User: The target is an Imm30 family immunity protein from Cronobacter dublinensis.

Target sequence: MQLEVELKNNSSLNNDSNAAAFNEAVKQMVLSKDPKYAAIMLSYLNDDCEYDDVMKNIIGMAETFAVNCYIDAVVDLIDDLKDKAPDWLEIIHYRITNSKVHTEAYRQKMKALNYPANVVDYLNDFLSSNQEKNDVVRYIVKKNNS

Starting minibinder: MSEKFLDLLFYMISKGLMPFSEAKEQIREALKEYAAEQGIPEEDVDPEDVIEYLENKGFDGFY

Co-folded model of the target and the binder:
């Protein structure tokens, strides 16, 4: 199975042929149902990419994985994505905080990891530009069981 | 998860309709319901017809 190689070989995303092949590989990764592909496809997010629809497809397809699989991938990639795709990472968190199911999974992940400083710092940065999400972000980082 | 459903999601995103995560199951059911109402296999369904079907039911899970 060479889906990772196919994705990488088309990841320059500088022409329509690469974009089409990249999207096809993403689709096959979802069809495979292998949870490792959520993090793999998200790792190709890049704010400098001219193919916005390919970036949206990555997010949309990653969101079809199991909720905990998707949340694990996002949290694992925070440091990488805040450097190369801060705008897409902001969109991801806006979408997570619009979903009660994903918000709850994020909260449980934070508890399980004992509130890692890098993720807490990112969420505060996210909040600075998205102040309407204050209650949801505070819920995610709240250490008591309420 | 069927290939037709993923093709529908790709089509929606290409039109600027990015479904919320929670809405994806509703969209999958709409594809199935619409195909059954028309008496055709899911593979034969026009994605634009599913979008219209969802809009007619008051679906607001895009963006």
């Amino acid at each position: 199975m060479q889906l990772e190689v196919e994705l990488k070989n088309n990841s320059s995303l500088n022409n329509d042929s690469n974009a089409a092949a990249f999207n096809e590989a993403v689709k096959q990764m979802v069809l495979s149902k292998d949870p490792k592909y959520a993090a793999i496809m998200l790792s190709y997010l890049n704010d400098d990419c001219e193919y916005d629809d390919v970036m949206k497809n990555i997010i949309g397809m990653a969101e079809t994985f199991a909720v905990n699989c998707y949340i694990d991938a996002v949290v694992d990639l925070i440091d990488d994505l805040k450097d190369k795709a801060p705008d897409w990472l902001e969109i991801i968190h806006y979408r997570i905080t619009n979903s009660k199911v994903h918000t709850e999974a994020y909260r449980q992940k934070m508890k399980a990891l004992n509130y890692p400083a890098n993720v807490v710092d990112y969420l505060n940065d996210f909040l600075s530009s998205n102040q309407e999400k204050n209650d949801v972000v505070r819920y995610i980082v709240k250490k008591n069981n309420s | 998860m069927s290939e037709k459903f993923l093709d529908l999601l790709f089509y929606m995103i290409s039109k600027g309709l990015m479904p919320f995560s929670e809405a994806k199951e509703q969209i999958r059911e709409a594809l199935k319901e619409y195909a059954a109402e028309q008496g055709i296999p899911e593979e034969d369904v026009d994605p634009e017809d599913v979008i219209e079907y969802l809009e007619n039911k008051g679906f607001d899970g895009f963006y």

Model: All structures and binding outcomes here are computed predictions, not measurements.

User: The binder's Leu6, in its first helix, packs against the target's Lys27, Val30 and Leu31. Does L6I improve predicted affinity over the starting baseline?

Model: No, predicted affinity is about equal, so Leu6 stays. Ile6 reaches only Val30, but keeping a hydrophobic side chain here seems to suffice.

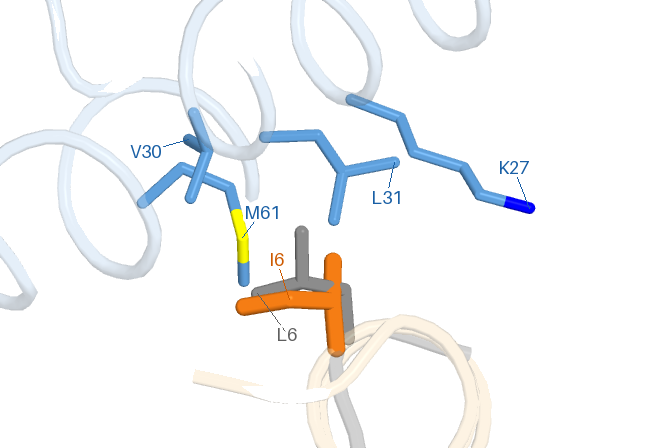
L6I near target Lys27, Val30, Leu31 and Met61, with the old side chain gray, the new one orange and target residues blue. The close-ups each come from a single predicted structure, whose polar contacts are dashed; some don't hold up in repeat predictions, and the text doesn't count them.

User: The binder's loop residue Glu22 hydrogen-bonds to the target's backbone at Lys100 and Val101. Is E22R a stronger or weaker binder than the baseline?

Model: A weaker one, as modelled, with no reliable placement on the target. Arginine probably cannot replace a carboxylate that accepts backbone hydrogen bonds, and it brings positive charge toward Lys100.

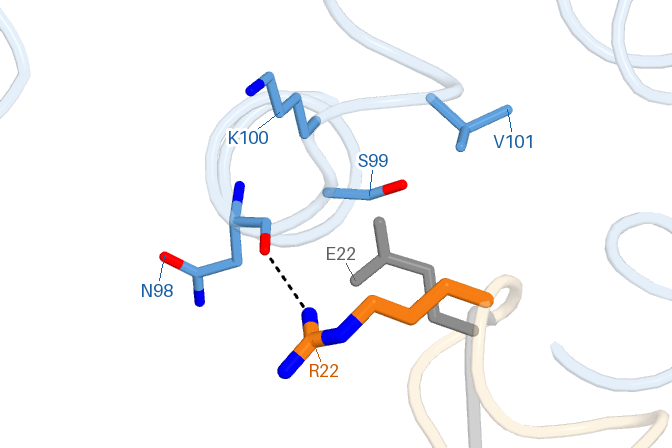
E22R beside target Asn98, Ser99, Lys100 and Val101.

User: Ile13, in the binder's first helix, rests on the target's Lys56 and Asn57. After I13M, does predicted binding go down?

Model: No, it stays level, and Ile13 remains. Met13 touches the target's Asn57 and Gly60, while the binder's Leu9 and Phe10 lose some packing. The site appears to tolerate either hydrophobic shape.

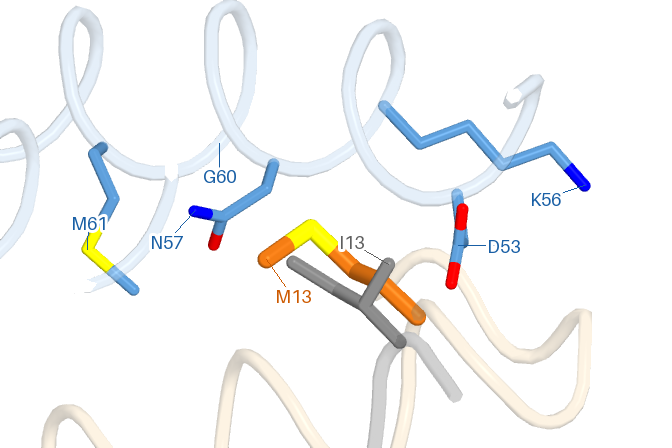
I13M with target Asp53, Lys56, Asn57, Gly60 and Met61.

User: The binder's Glu3 salt-bridges to the target's Lys27 and touches Leu31, while its Phe10 lies against the target's Asn23, Lys27, Asn57 and Met61. Is E3Q/F10K a weaker or stronger partner?

Model: Weaker, the predictions suggest, and its pose is uncertain. Losing the acid and replacing an aromatic ring with positive charge near Lys27 could both hurt, but their effects cannot be separated.

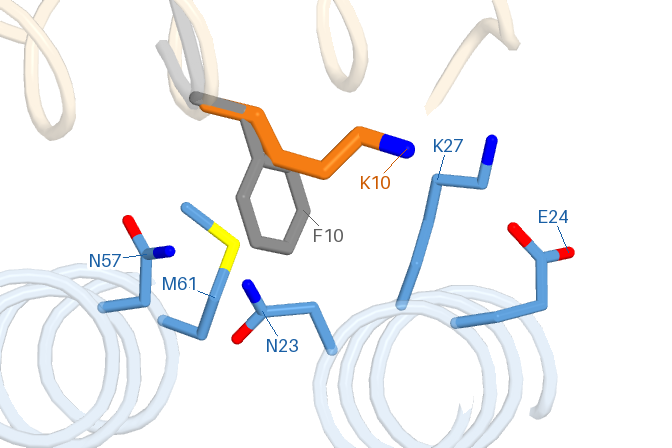
F10K, with the variant overlaid on the baseline's pose, near target Asn23, Glu24, Lys27, Asn57 and Met61.

User: The binder's Ser2 just grazes the target's Leu31. Does S2T give better affinity?

Model: No, computed affinity is about the same, so Ser2 stays. Thr2 also only brushes Leu31, suggesting a peripheral position. A hydrogen bond appears between the binder's Tyr63 and the target's Asn98, without evident benefit.

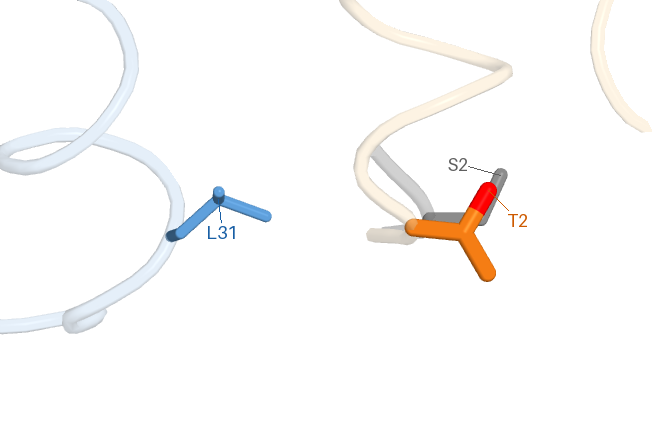
S2T next to target Leu31.

User: Back at the binder's Leu6, against the target's Lys27, Val30 and Leu31, does L6K make a stronger binder or a weaker one?

Model: A weaker one in the predictions, with no dependable pose. Unlike isoleucine, lysine puts a charge onto a hydrophobic patch beside the positive Lys27, which is probably costly.

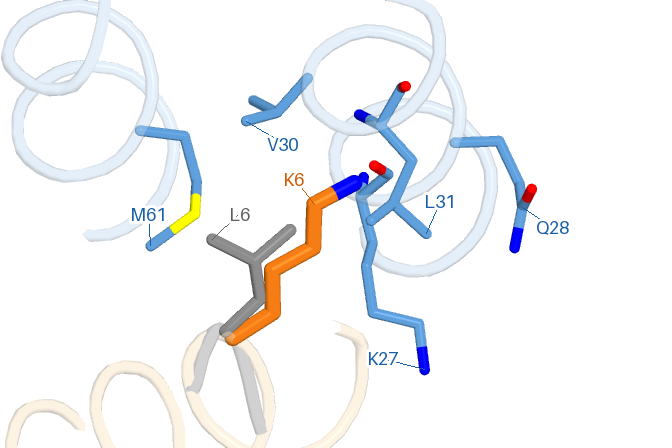
L6K, overlaid on the baseline's pose, with target Lys27, Gln28, Val30, Leu31 and Met61.

User: The binder's C-terminal Tyr63 makes only glancing contact with the target's Arg95. Does binding drop after Y63Q?

Model: No, predicted binding rises, and this becomes the baseline. Gln63 packs against Arg95 and hydrogen-bonds to it, so its amide plausibly suits arginine better than the ring does. Elsewhere, the target's Met61 exchanges contact with the binder's Leu9 and Phe10 for contact with Leu6.

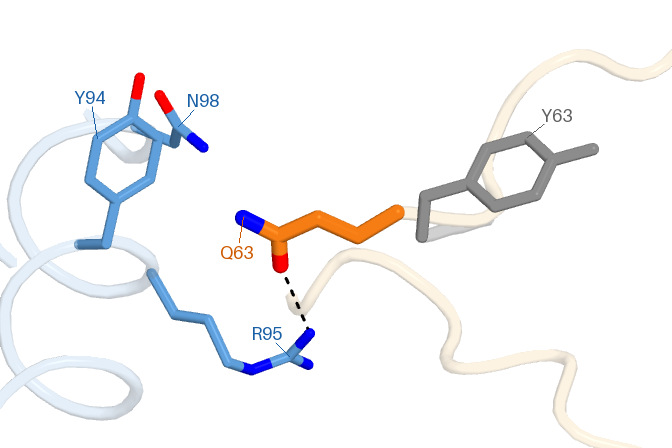
Y63Q near target Tyr94, Arg95 and Asn98.

User: The binder's Glu22 now touches and hydrogen-bonds to the target's Ser99. Is E22M a weaker or stronger partner?

Model: Weaker, by prediction. Met22 holds no lasting contact with the target. Together with the arginine result, this suggests that the target's loop prefers an acidic hydrogen-bond acceptor.

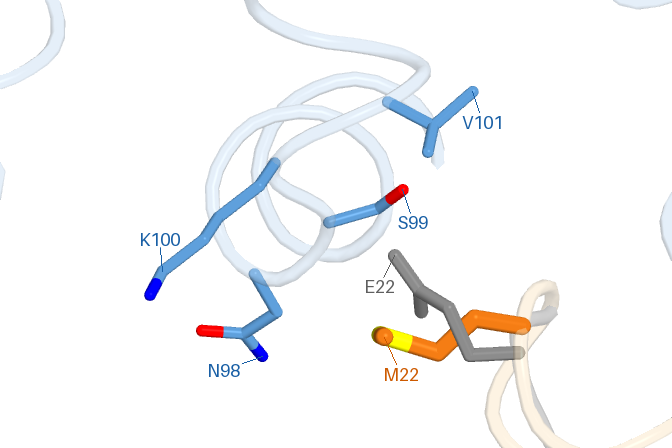
E22M beside target Asn98, Ser99, Lys100 and Val101.

User: The binder's Leu6 now contacts the target's Lys27, Val30, Leu31 and Met61. Does L6V improve affinity?

Model: No, modelled affinity is about equal, and Leu6 is kept. The shorter Val6 touches only Lys27. The binder's Met1, Leu9 and Phe10 pick up the target's Val30, Met61 and Lys27 respectively, which may compensate.

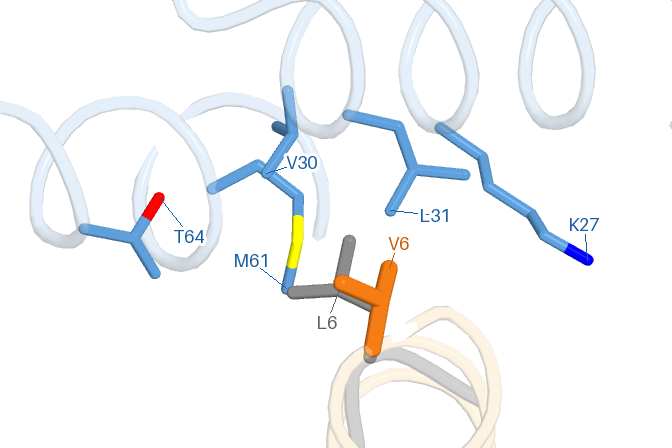
L6V with target Lys27, Val30, Leu31, Met61 and Thr64.

User: Met18, in the binder's loop, packs against the target's Ile59 and Arg95. Is M18Q a stronger binder or a weaker one?

Model: A far weaker one, as computed, and it cannot be placed with confidence. Glutamine is similar in size but polar, so this site probably depends on nonpolar contact with Ile59 and the aliphatic stem of Arg95.

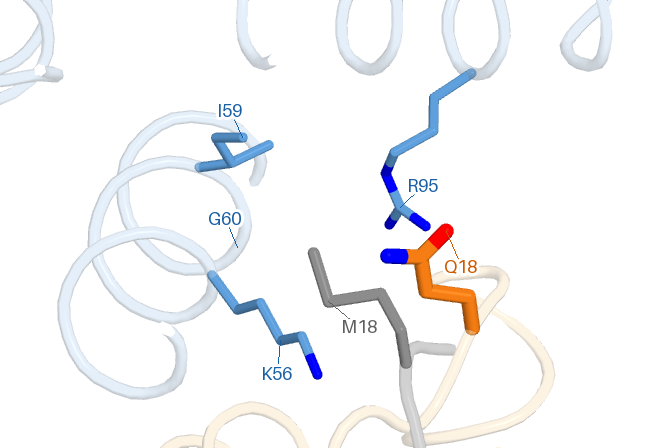
M18Q near target Lys56, Ile59, Gly60 and Arg95.

User: The binder's loop residue Ser21 hydrogen-bonds to the target's Glu63. Does binding fall with S21I?

Model: No, predicted binding goes up sharply, making this the new baseline. Ile21 gives up the hydrogen bond and packs against the target's Glu63, Arg95 and His102. Charged and polar residues also offer surface to pack on, and covering it likely outweighs serine's bond.

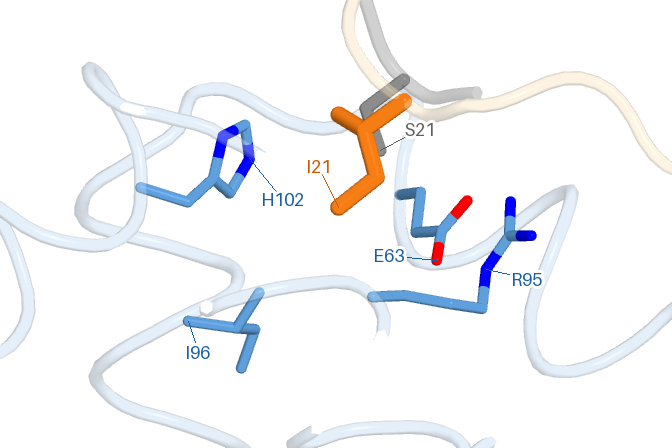
S21I among target Glu63, Arg95, Ile96 and His102.

User: Lys32, in the binder's second helix, has no persistent target contact. Is K32E a weaker or stronger partner?

Model: Apparently neither, in the model, so Lys32 stays. Glu32 is also out of contact, presumably too distant for the charge reversal to matter.

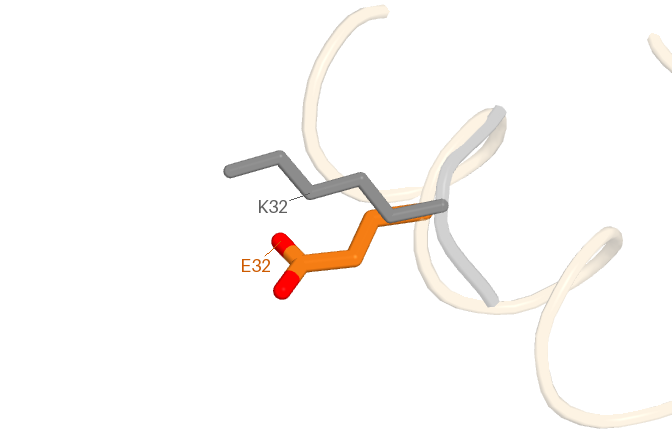
K32E, with no target residue close enough to draw.

User: Asp7, in the binder's first helix, salt-bridges to the target's Lys27. Does D7G give better affinity?

Model: No, predicted affinity is poorer. Gly7 makes no stable target contact, and the binder's Met1 and Glu22 lose contacts with the target's Thr64 and Lys100 backbone, respectively. The missing salt bridge is a likely cause, though glycine may also loosen the helix.

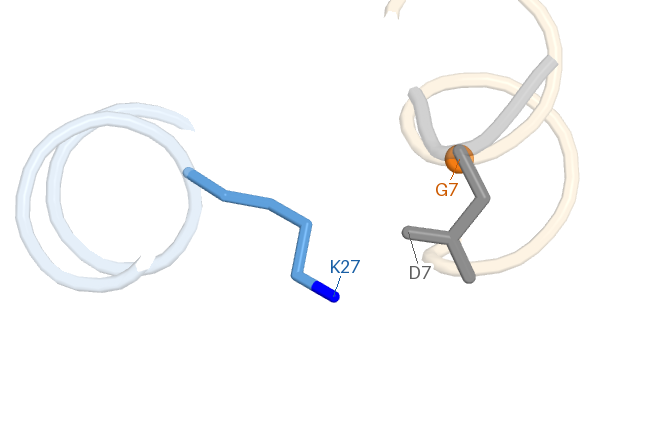
D7G opposite target Lys27.

User: The binder's loop residue Asp44 has no regular contact with the target. Is D44E stronger or weaker?

Model: Neither; it is expected to bind equivalently, so Asp44 stays. Glu44 keeps the charge and remains off the interface. The binder's Glu22 loses its bond to the target's Lys100 backbone, with no apparent cost.

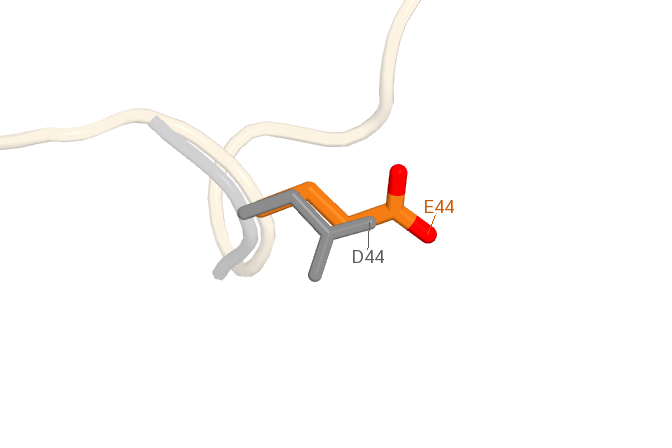
D44E, with no target residue within drawing range.

User: The binder's Leu6 sits on the target's Lys27, Val30, Leu31 and Met61, and its Glu22 bonds to the target's Ser99 and Lys100 backbone. Does binding go down after L6M/E22M?

Model: Yes, predicted binding falls steeply. Met6 retains only Val30 and Leu31, and Met22 merely skims the target's Asn98. E22M alone is unfavorable on an earlier baseline, so it probably contributes, but the share due to L6M is unknown.

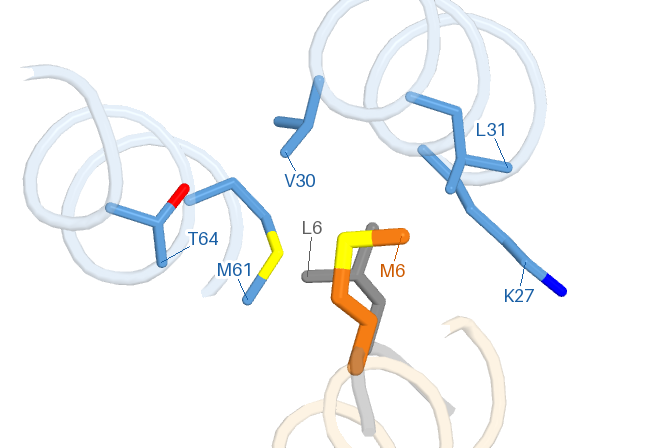
L6M with target Lys27, Val30, Leu31, Met61 and Thr64.

User: The binder's Met18 lies on the target's Ile59 and Arg95, with its Glu22 still bonded to Ser99 and the Lys100 backbone. Is M18W/E22D a weaker or stronger partner?

Model: Stronger, the predictions indicate, and both mutations join the baseline. Trp18 spreads across the target's Lys56, Ile59, Trp88, Ile91 and Arg95. Asp22 keeps the Ser99 hydrogen bond but not the backbone one. The binder's Leu9 and Phe10 regain the target's Met61, while its Ile21 loses Arg95. A larger nonpolar surface with the acid preserved is a plausible explanation, but neither mutation is tested alone.

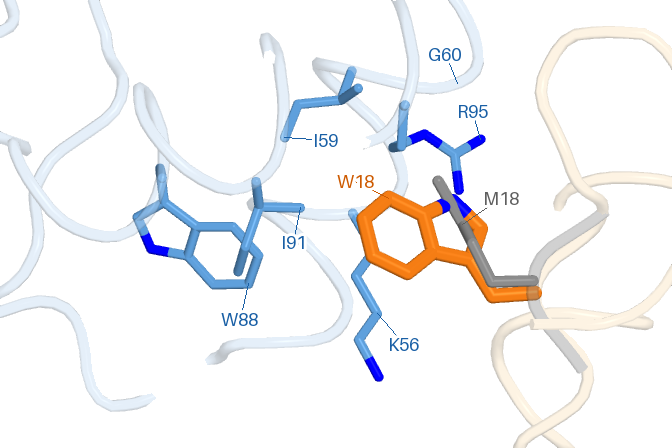
M18W among target Lys56, Ile59, Gly60, Trp88, Ile91 and Arg95.

User: Which design is best overall, and what does this target want from a binder?

Model: The best carries M18W/S21I/E22D/Y63Q. It is predicted to bind far better than the start, with a confidently modelled interface.

Final sequence: MSEKFLDLLFYMISKGLWPFIDAKEQIREALKEYAAEQGIPEEDVDPEDVIEYLENKGFDGFQ

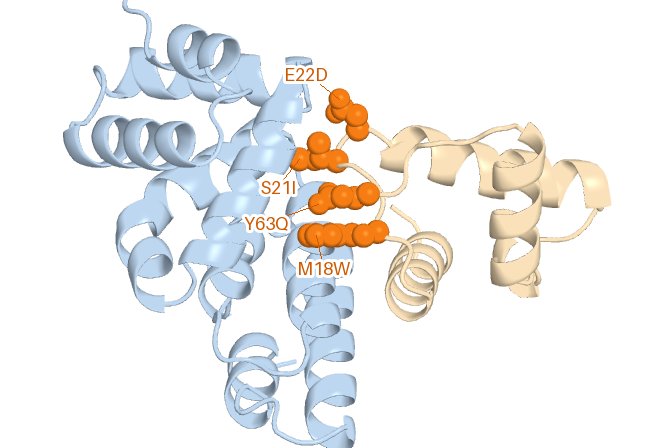
The final complex, with the target pale blue, the binder pale orange and the side chains that differ from the start as orange spheres.

Along the binder's first helix, the predictions favor hydrophobic side chains flanked by acids. Position 6 takes leucine, isoleucine or valine against the patch around the target's Lys27, Val30 and Leu31, and position 13 takes isoleucine or methionine by the target's Asn57. Asp7 pairs with the target's Lys27. Glu3 and Phe10 also look worth keeping, though they are only tested together.

In the binder's following loop, the predictions favor a large nonpolar residue at 18 against the target's Ile59 and Arg95, isoleucine at 21 against its Glu63 and His102, and an acid at 22 for its Ser99. At the binder's C-terminus, they favor glutamine bonding to the target's Arg95.

The mutations tried at binder positions 2, 32 and 44 make little predicted difference. The choices to avoid, going by the predictions, are lysine at 6, glycine at 7, the E3Q/F10K pair, polar glutamine at 18, and arginine or methionine in place of the acid at 22.